The target was a UspA domain-containing protein from Pentapetalae: MGEKQVMIFALDDSDHSYYALEWILDHFFPSPSVSNFKLMIIHAKPTPTSVVAIAGPGTSDMFTLVESDIKRASQKTIDKSKELCKTKGVSNVACEIIEGDARNVICEAVEKYHASILAMGSHGYGAFKRAVLGSVSDYCSHHAHCSVMIVKKPKPKV

The starting binder was a nanobody, numbered sequentially along its chain: QVQLVESGGGLVQPGGSLRLSCVDSRSTYSYILSNWYRQAPGKERELVAALILSGTTYYADSVKGRFTISRDNAKNTVYLQMRDLKPEDTAVYYCNLLGYNSFGDPPWGQGTQVTVSS

Predicted structure:
């Protein structure tokens, strides 16, 4: 209710997600100092332990490699989003990497930060190729306790 | 729901080759971890090969140098190329493919039978 409302942008490392972030920056943050929102970029990364546990027996020997890969990929994803924000002249952006299931992480962040809007792309990693929405965006559109904006990447016209 | 489909198994003579395939119809995405397991009758399921997002591979000692794991992202498919097959390689082979959104999915499909008989 205060001076600025919180917009959470749920980021993953997909073309749809980066398109959506750019769209949000262009339409809601048109100049360096003008916006009704504080932008928070949230990236969920899987817990290395749960990845190894779901994979099955014997994968614990690879835990350090899996942990390193997840950490590096998640940081690269956030760094790329920071560069995009910088290119658009948006400097007052909070970024956070949160460990856990993306569906739970994002919905819980909405409650934690009292977000007025949750924005995200229609698809991300793990989305079915032909689906209308990815599993994360579909879940959040039904479960987040705020306004949800799903930014769709235009499909090529034939 | 998870639909992992293993294929490419069969009956082969010792010294022969097979290429197993694992297709995930759920999504097109980069897998954090792609694994092949096998289970012979009366034995525990064992990890045979793994492919990590970085491209690093892992192989069980019993198959090192004979098996190769690989991935074709365009086809959303993970392969296990098996060469110089031995009778002790006889098992049901299972894959699992883990991405960011694989939570809650069943870990195993029905597998594909590989039988190596002299």

All structures and effects on binding described here were predicted by computation, not measured in a laboratory.

In the first trial, L53T+Y100E scored below the starting design, which remained the template. Binder L53 in CDR2 had rested against target A73 and hydrogen-bonded through its backbone to target D69, while Y100 in CDR3 had covered target P46. The variant could not be placed reliably. Both mutations removed nonpolar surface, so either may have been responsible.

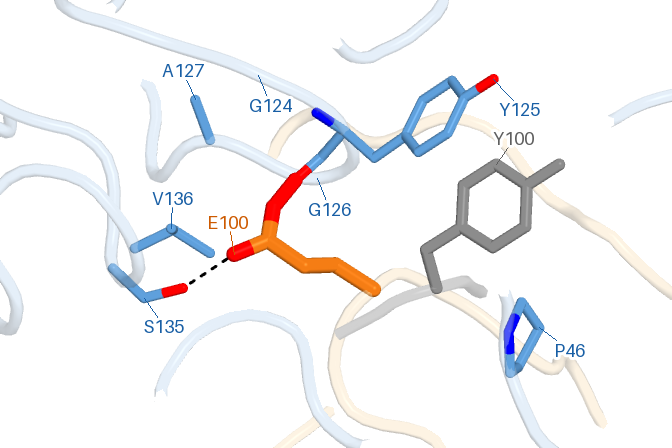
Y100E is shown near target P46, Y125 and V136, with the old side chain gray, the new one orange and target residues blue. The close-ups each come from a single predicted structure, whose polar contacts are dashed; some don't hold up in repeat predictions, and the text doesn't count them.

Predicted binding was also weaker with Y29F+F103L. Binder Y29 in CDR1 had no lasting contact, whereas the F103 ring in CDR3 had lain against target P46, I54 and D101. No dependable complex emerged. Leucine may have covered that patch less fully, although its effect was not separated from that of Y29F.

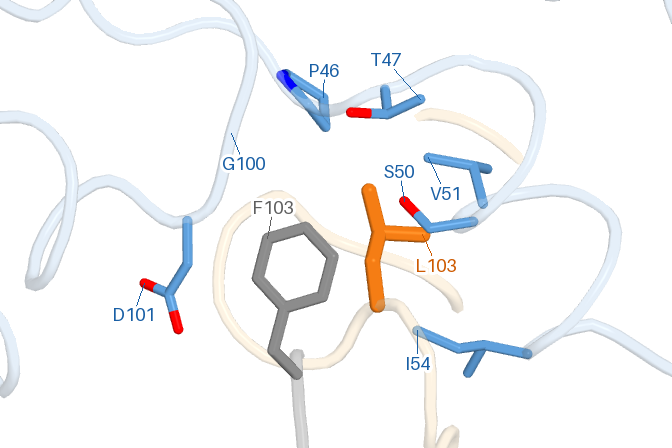
F103L is overlaid on the template's pose beside target P46, I54 and D101.

The CDR2 pair I52S+L53R underperformed in silico. The two aliphatic side chains had lined a target helix, I52 at L65 and D69, and L53 at A73. The variant's position was uncertain, and a small hydroxyl group and a long cation were probably poor substitutes for that hydrophobic cover.

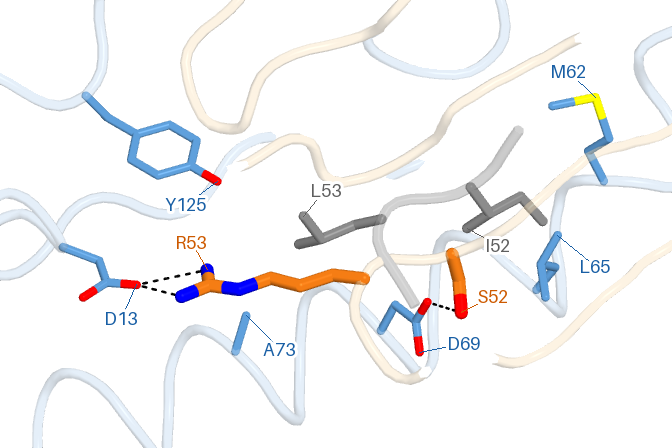
I52S+L53R is shown with target L65, D69 and A73.

N101G, alone in CDR3, lowered predicted affinity. The asparagine had touched target V136, and without it the binder found no convincing placement. Glycine offers no side chain and loosens a loop, either of which could account for the loss.

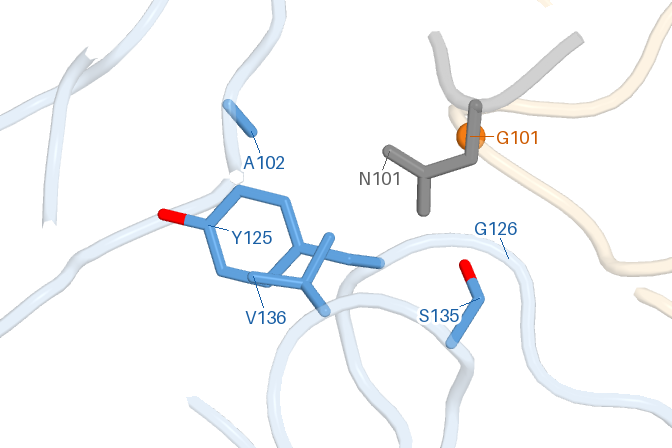
N101G is shown near target S135 and V136.

S27T+N96Q scored about level with the template and was not kept. In CDR1, S27 had grazed target G126 and F128, and threonine grazed only G126. In CDR3, glutamine preserved the hydrogen bond from N96 to the backbone of target A55 and added packing there, while framework Y37 lost contact with target G56. The longer amide seemed tolerated, without net benefit.

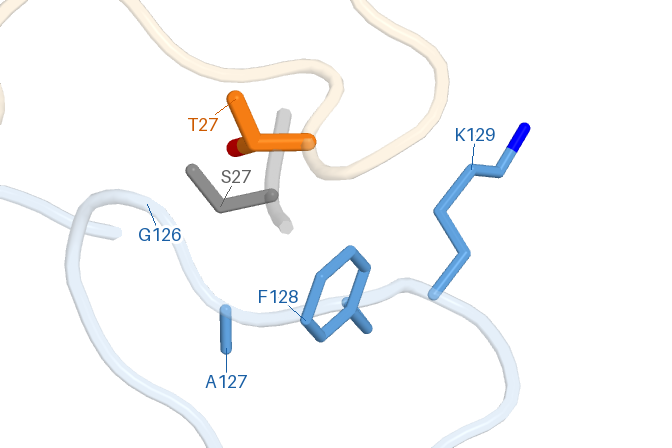
S27T is shown beside target G126 and F128.

S54D+L98F gave a poorer predicted binder. S54 in CDR2 had hydrogen-bonded to target D69 through both backbone and side chain, and L98 in CDR3 had nestled against target I54 and A55. With no trustworthy structure for the variant, repulsion between the aspartates and crowding by the ring both remained possible causes.

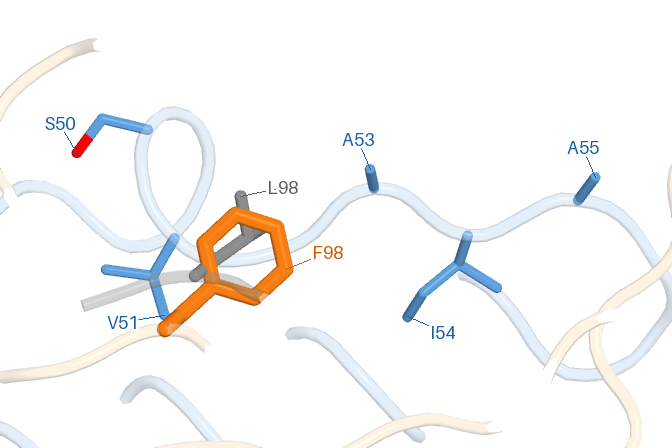
L98F is shown with target V51, I54 and A55.

I32F+L98M scored below the template. Binder I32 in CDR1 had contacted target P46 and I70, and L98 had met target I54 and A55. Both replacements were hydrophobic, yet the binding mode became uncertain, suggesting that shape mattered at one site or both.

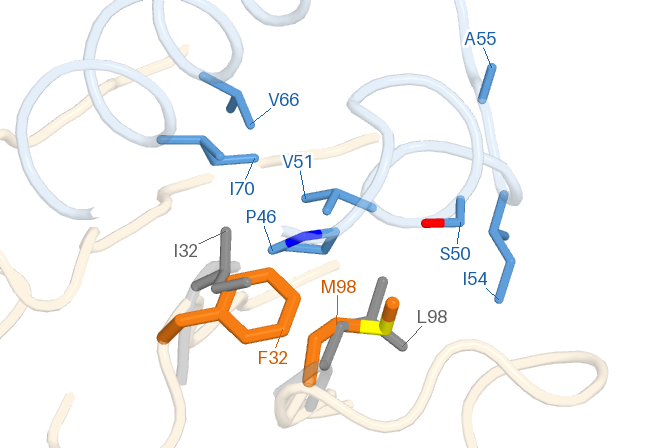
I32F+L98M is shown among target P46, I54, A55 and I70.

With Y58L in CDR2, predicted binding was weaker. The tyrosine had lain against target M62, and the leucine variant had no reliable placement. Methionine often associates with aromatic faces, which a branched aliphatic chain may have failed to imitate.

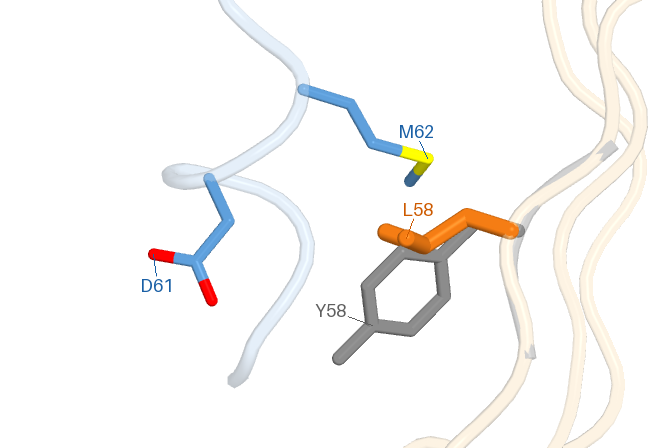
Y58L is overlaid on the template's pose next to target D61 and M62.

L33N+F103Q had lower predicted affinity. Binder L33 in CDR1 had bridged target V51 and M62, while F103 had covered target P46, I54 and D101. The new contacts could not be established, but polar amides are costly to bury against such largely nonpolar partners.

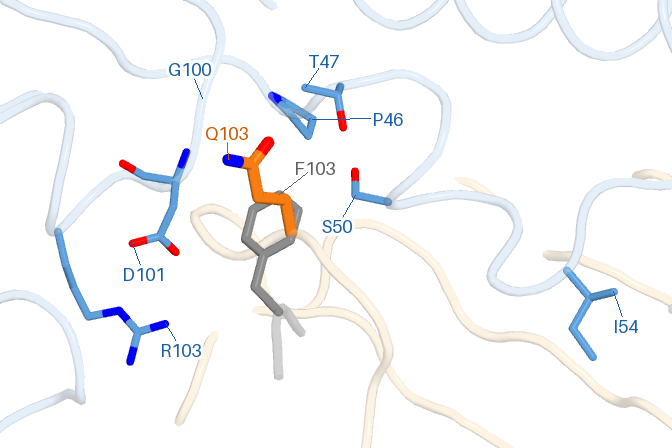
F103Q is shown near target P46, I54 and D101.

S54A+F103Y far outperformed the starting design in silico and became the template. Alanine gave up the side-chain hydrogen bond to target D69, kept the backbone one and fitted against target D69 and A73. Binder Y103 left target P46 and I54 to lie along target D101 and R103, a charged surface that may suit a phenol better than a plain ring.

Elsewhere, binder G55 gained a backbone hydrogen bond to target D69, T56 met target L65, and S30 met target Y125. Target A55 lost its hydrogen bonds from binder Y37 and N96 and its contact with L98. Closer seating of CDR2 on the helix may have outweighed those losses, but neither mutation could be credited alone.

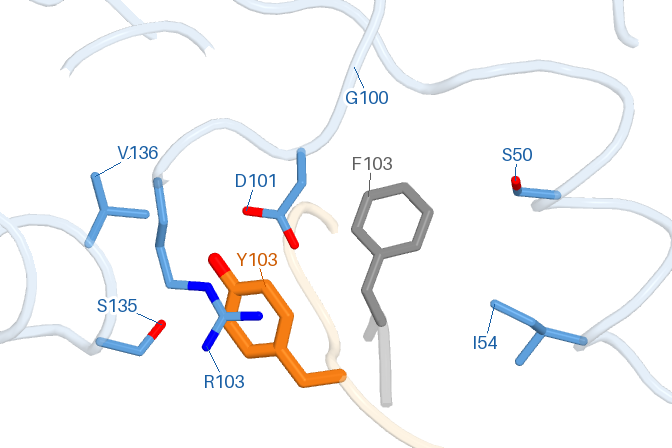
F103Y is shown with target I54, D101, R103 and S135.

Y58F+G104N left predicted affinity about unchanged, and the template stayed as it was. Phenylalanine retained the tyrosine's contacts with target M62 and L65, suggesting that the hydroxyl was dispensable. Binder G104 in CDR3 had brushed target I54, whereas asparagine found no steady partner. New hydrogen bonds from binder S25, T28 and N101 to target K129, A127 and S135, respectively, brought no evident advantage.

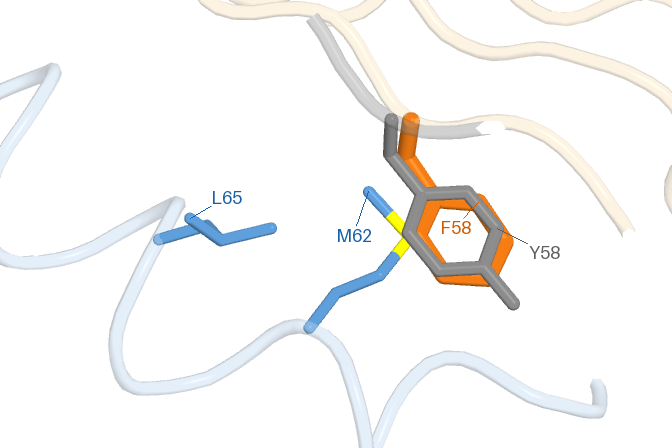
Y58F is shown beside target M62 and L65.

T28Y in CDR1 made a better predicted binder and was carried forward into the template. Threonine had only skimmed target A127, and tyrosine made no persistent contact. Binder N101 gained a backbone hydrogen bond to target S135, while S30 and Y100 lost contact with target Y125. These changes did not clearly explain the gain, which may have been indirect.

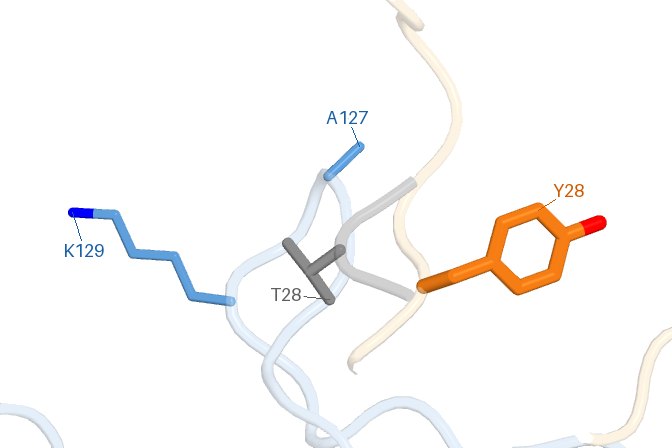
T28Y is shown near target A127 and K129.

Predicted binding was far weaker after I32K+A54Q. In the template, I32 sat against target P46 and V51, and A54 lay close to target D69 and A73. The variant had no credible placement. A charge on the nonpolar patch, a larger side chain against the helix, or both could have disrupted the fit.

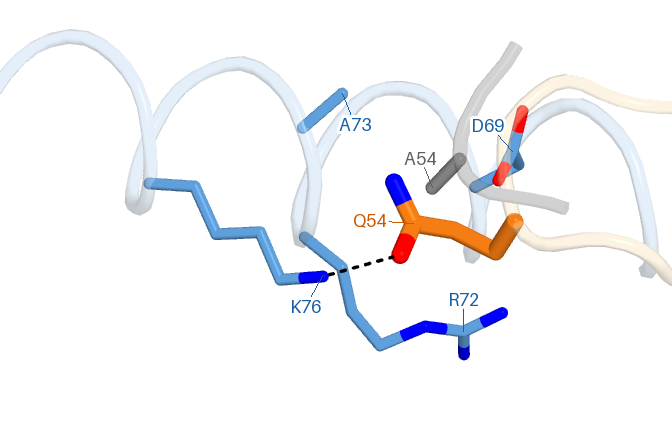
A54Q is shown with target D69, R72 and A73.

Y58W scored far below the template. Tryptophan kept the contacts with target M62 and L65 and reached T59, but the binder shifted. Its L33 lost target M62, and its Y37 lost packing against target G56 and P57. New contacts, including hydrogen bonds from binder S30 and Y37 to the target backbone at D13 and I54, did not compensate. The larger ring apparently fitted only at its neighbours' expense.

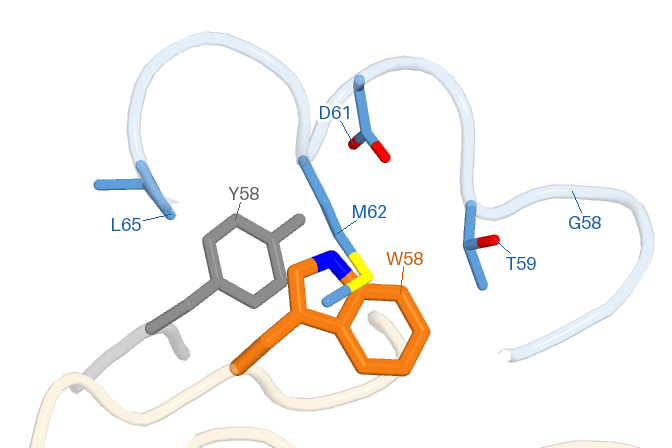
Y58W is shown beside target T59, M62 and L65.

L33E+Y103W was a much poorer predicted binder. L33 had contacted target V51 and M62, and Y103 had spanned target D101, R103 and S135. No reliable arrangement replaced these contacts. Burying a carboxylate between valine and methionine was a plausible penalty, though the bulkier indole may also have contributed.

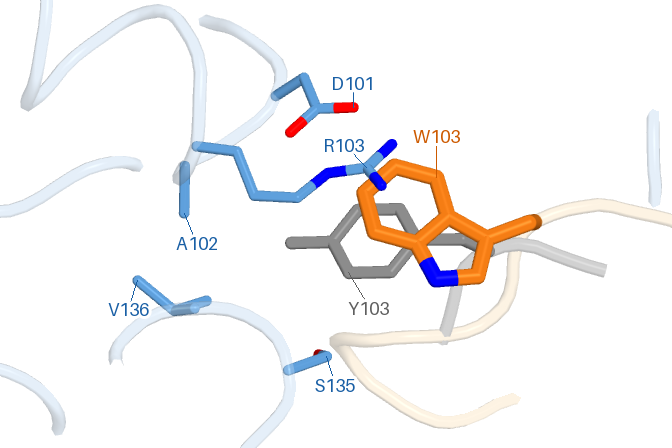
Y103W is overlaid on the template's pose near target D101, R103 and S135.

N35R in CDR1 underperformed the template in silico. Asparagine had made only glancing contact with target A55, T59 and M62, whereas arginine pressed against A55 and hydrogen-bonded to its backbone and to T59. Meanwhile binder L33, Y37 and Y103 lost packing with target M62, G56 and S135, respectively. Accommodating the long side chain seemed to cost more than its bonds returned.

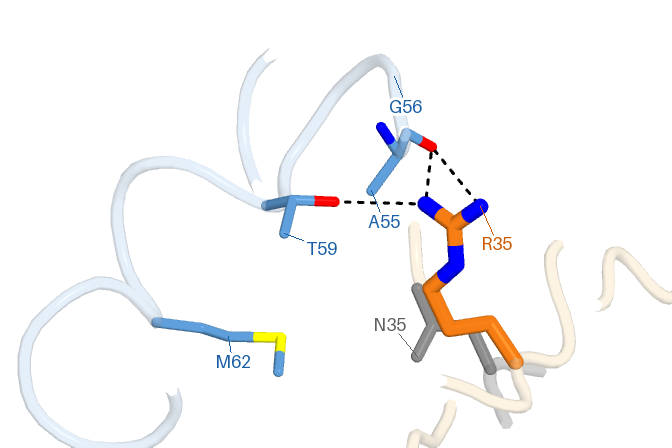
N35R is shown with target A55, T59 and M62.

With L53E, predicted affinity was far lower. Glutamate retained both the backbone hydrogen bond to target D69 and the contact with target A73, but binder I52 lost target M62 and Y103 lost target S135. These modest changes hardly explained so large a drop. Exchanging a hydrophobic side chain for a charge near the acidic D69 was a possible cause.

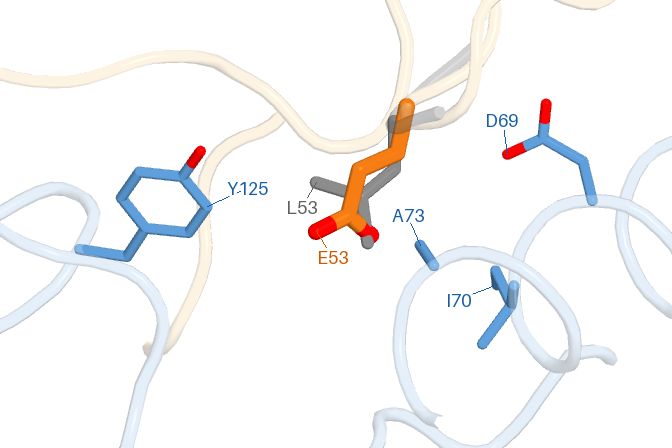
L53E is shown near target D69, I70 and A73.

The best design overall carried T28Y+S54A+F103Y, and its predicted binding was far stronger than that of the start, with a confidently modelled interface. Its sequence was: QVQLVESGGGLVQPGGSLRLSCVDSRSYYSYILSNWYRQAPGKERELVAALILAGTTYYADSVKGRFTISRDNAKNTVYLQMRDLKPEDTAVYYCNLLGYNSYGDPPWGQGTQVTVSS

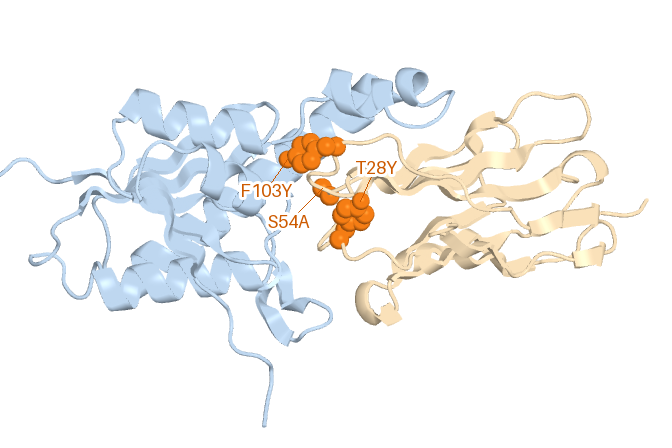
The final complex is shown with the target pale blue, the binder pale orange and the side chains of T28Y+S54A+F103Y as orange spheres.

Against this target, the predictions favored a CDR2 seated closely on the helix bearing D69, which received backbone hydrogen bonds from binder residues 53 to 56. That arrangement went with aliphatic side chains at binder positions 52 and 53 and a small alanine at 54. Position 58 was best served by a single aromatic ring against target M62 and L65. Binder I32, L33 and L98 covered the nonpolar surface of target P46, V51, I54 and M62, while framework Y37 held the target loop at G56 and P57. In CDR3, the preferred design had Y100 on target P46, N101 at target S135 and V136, and Y103 along target D101 and R103. Tyrosine at binder position 28 helped without a steady contact of its own.

Single mutations argued against glutamate at binder position 53, leucine or tryptophan at 58, glycine at 101 and arginine at 35. Paired mutations suggested, less firmly, avoiding polar or charged groups at the hydrophobic positions and larger side chains at 54. The predictions generally favored preserving close nonpolar packing over adding hydrogen bonds that disturbed it.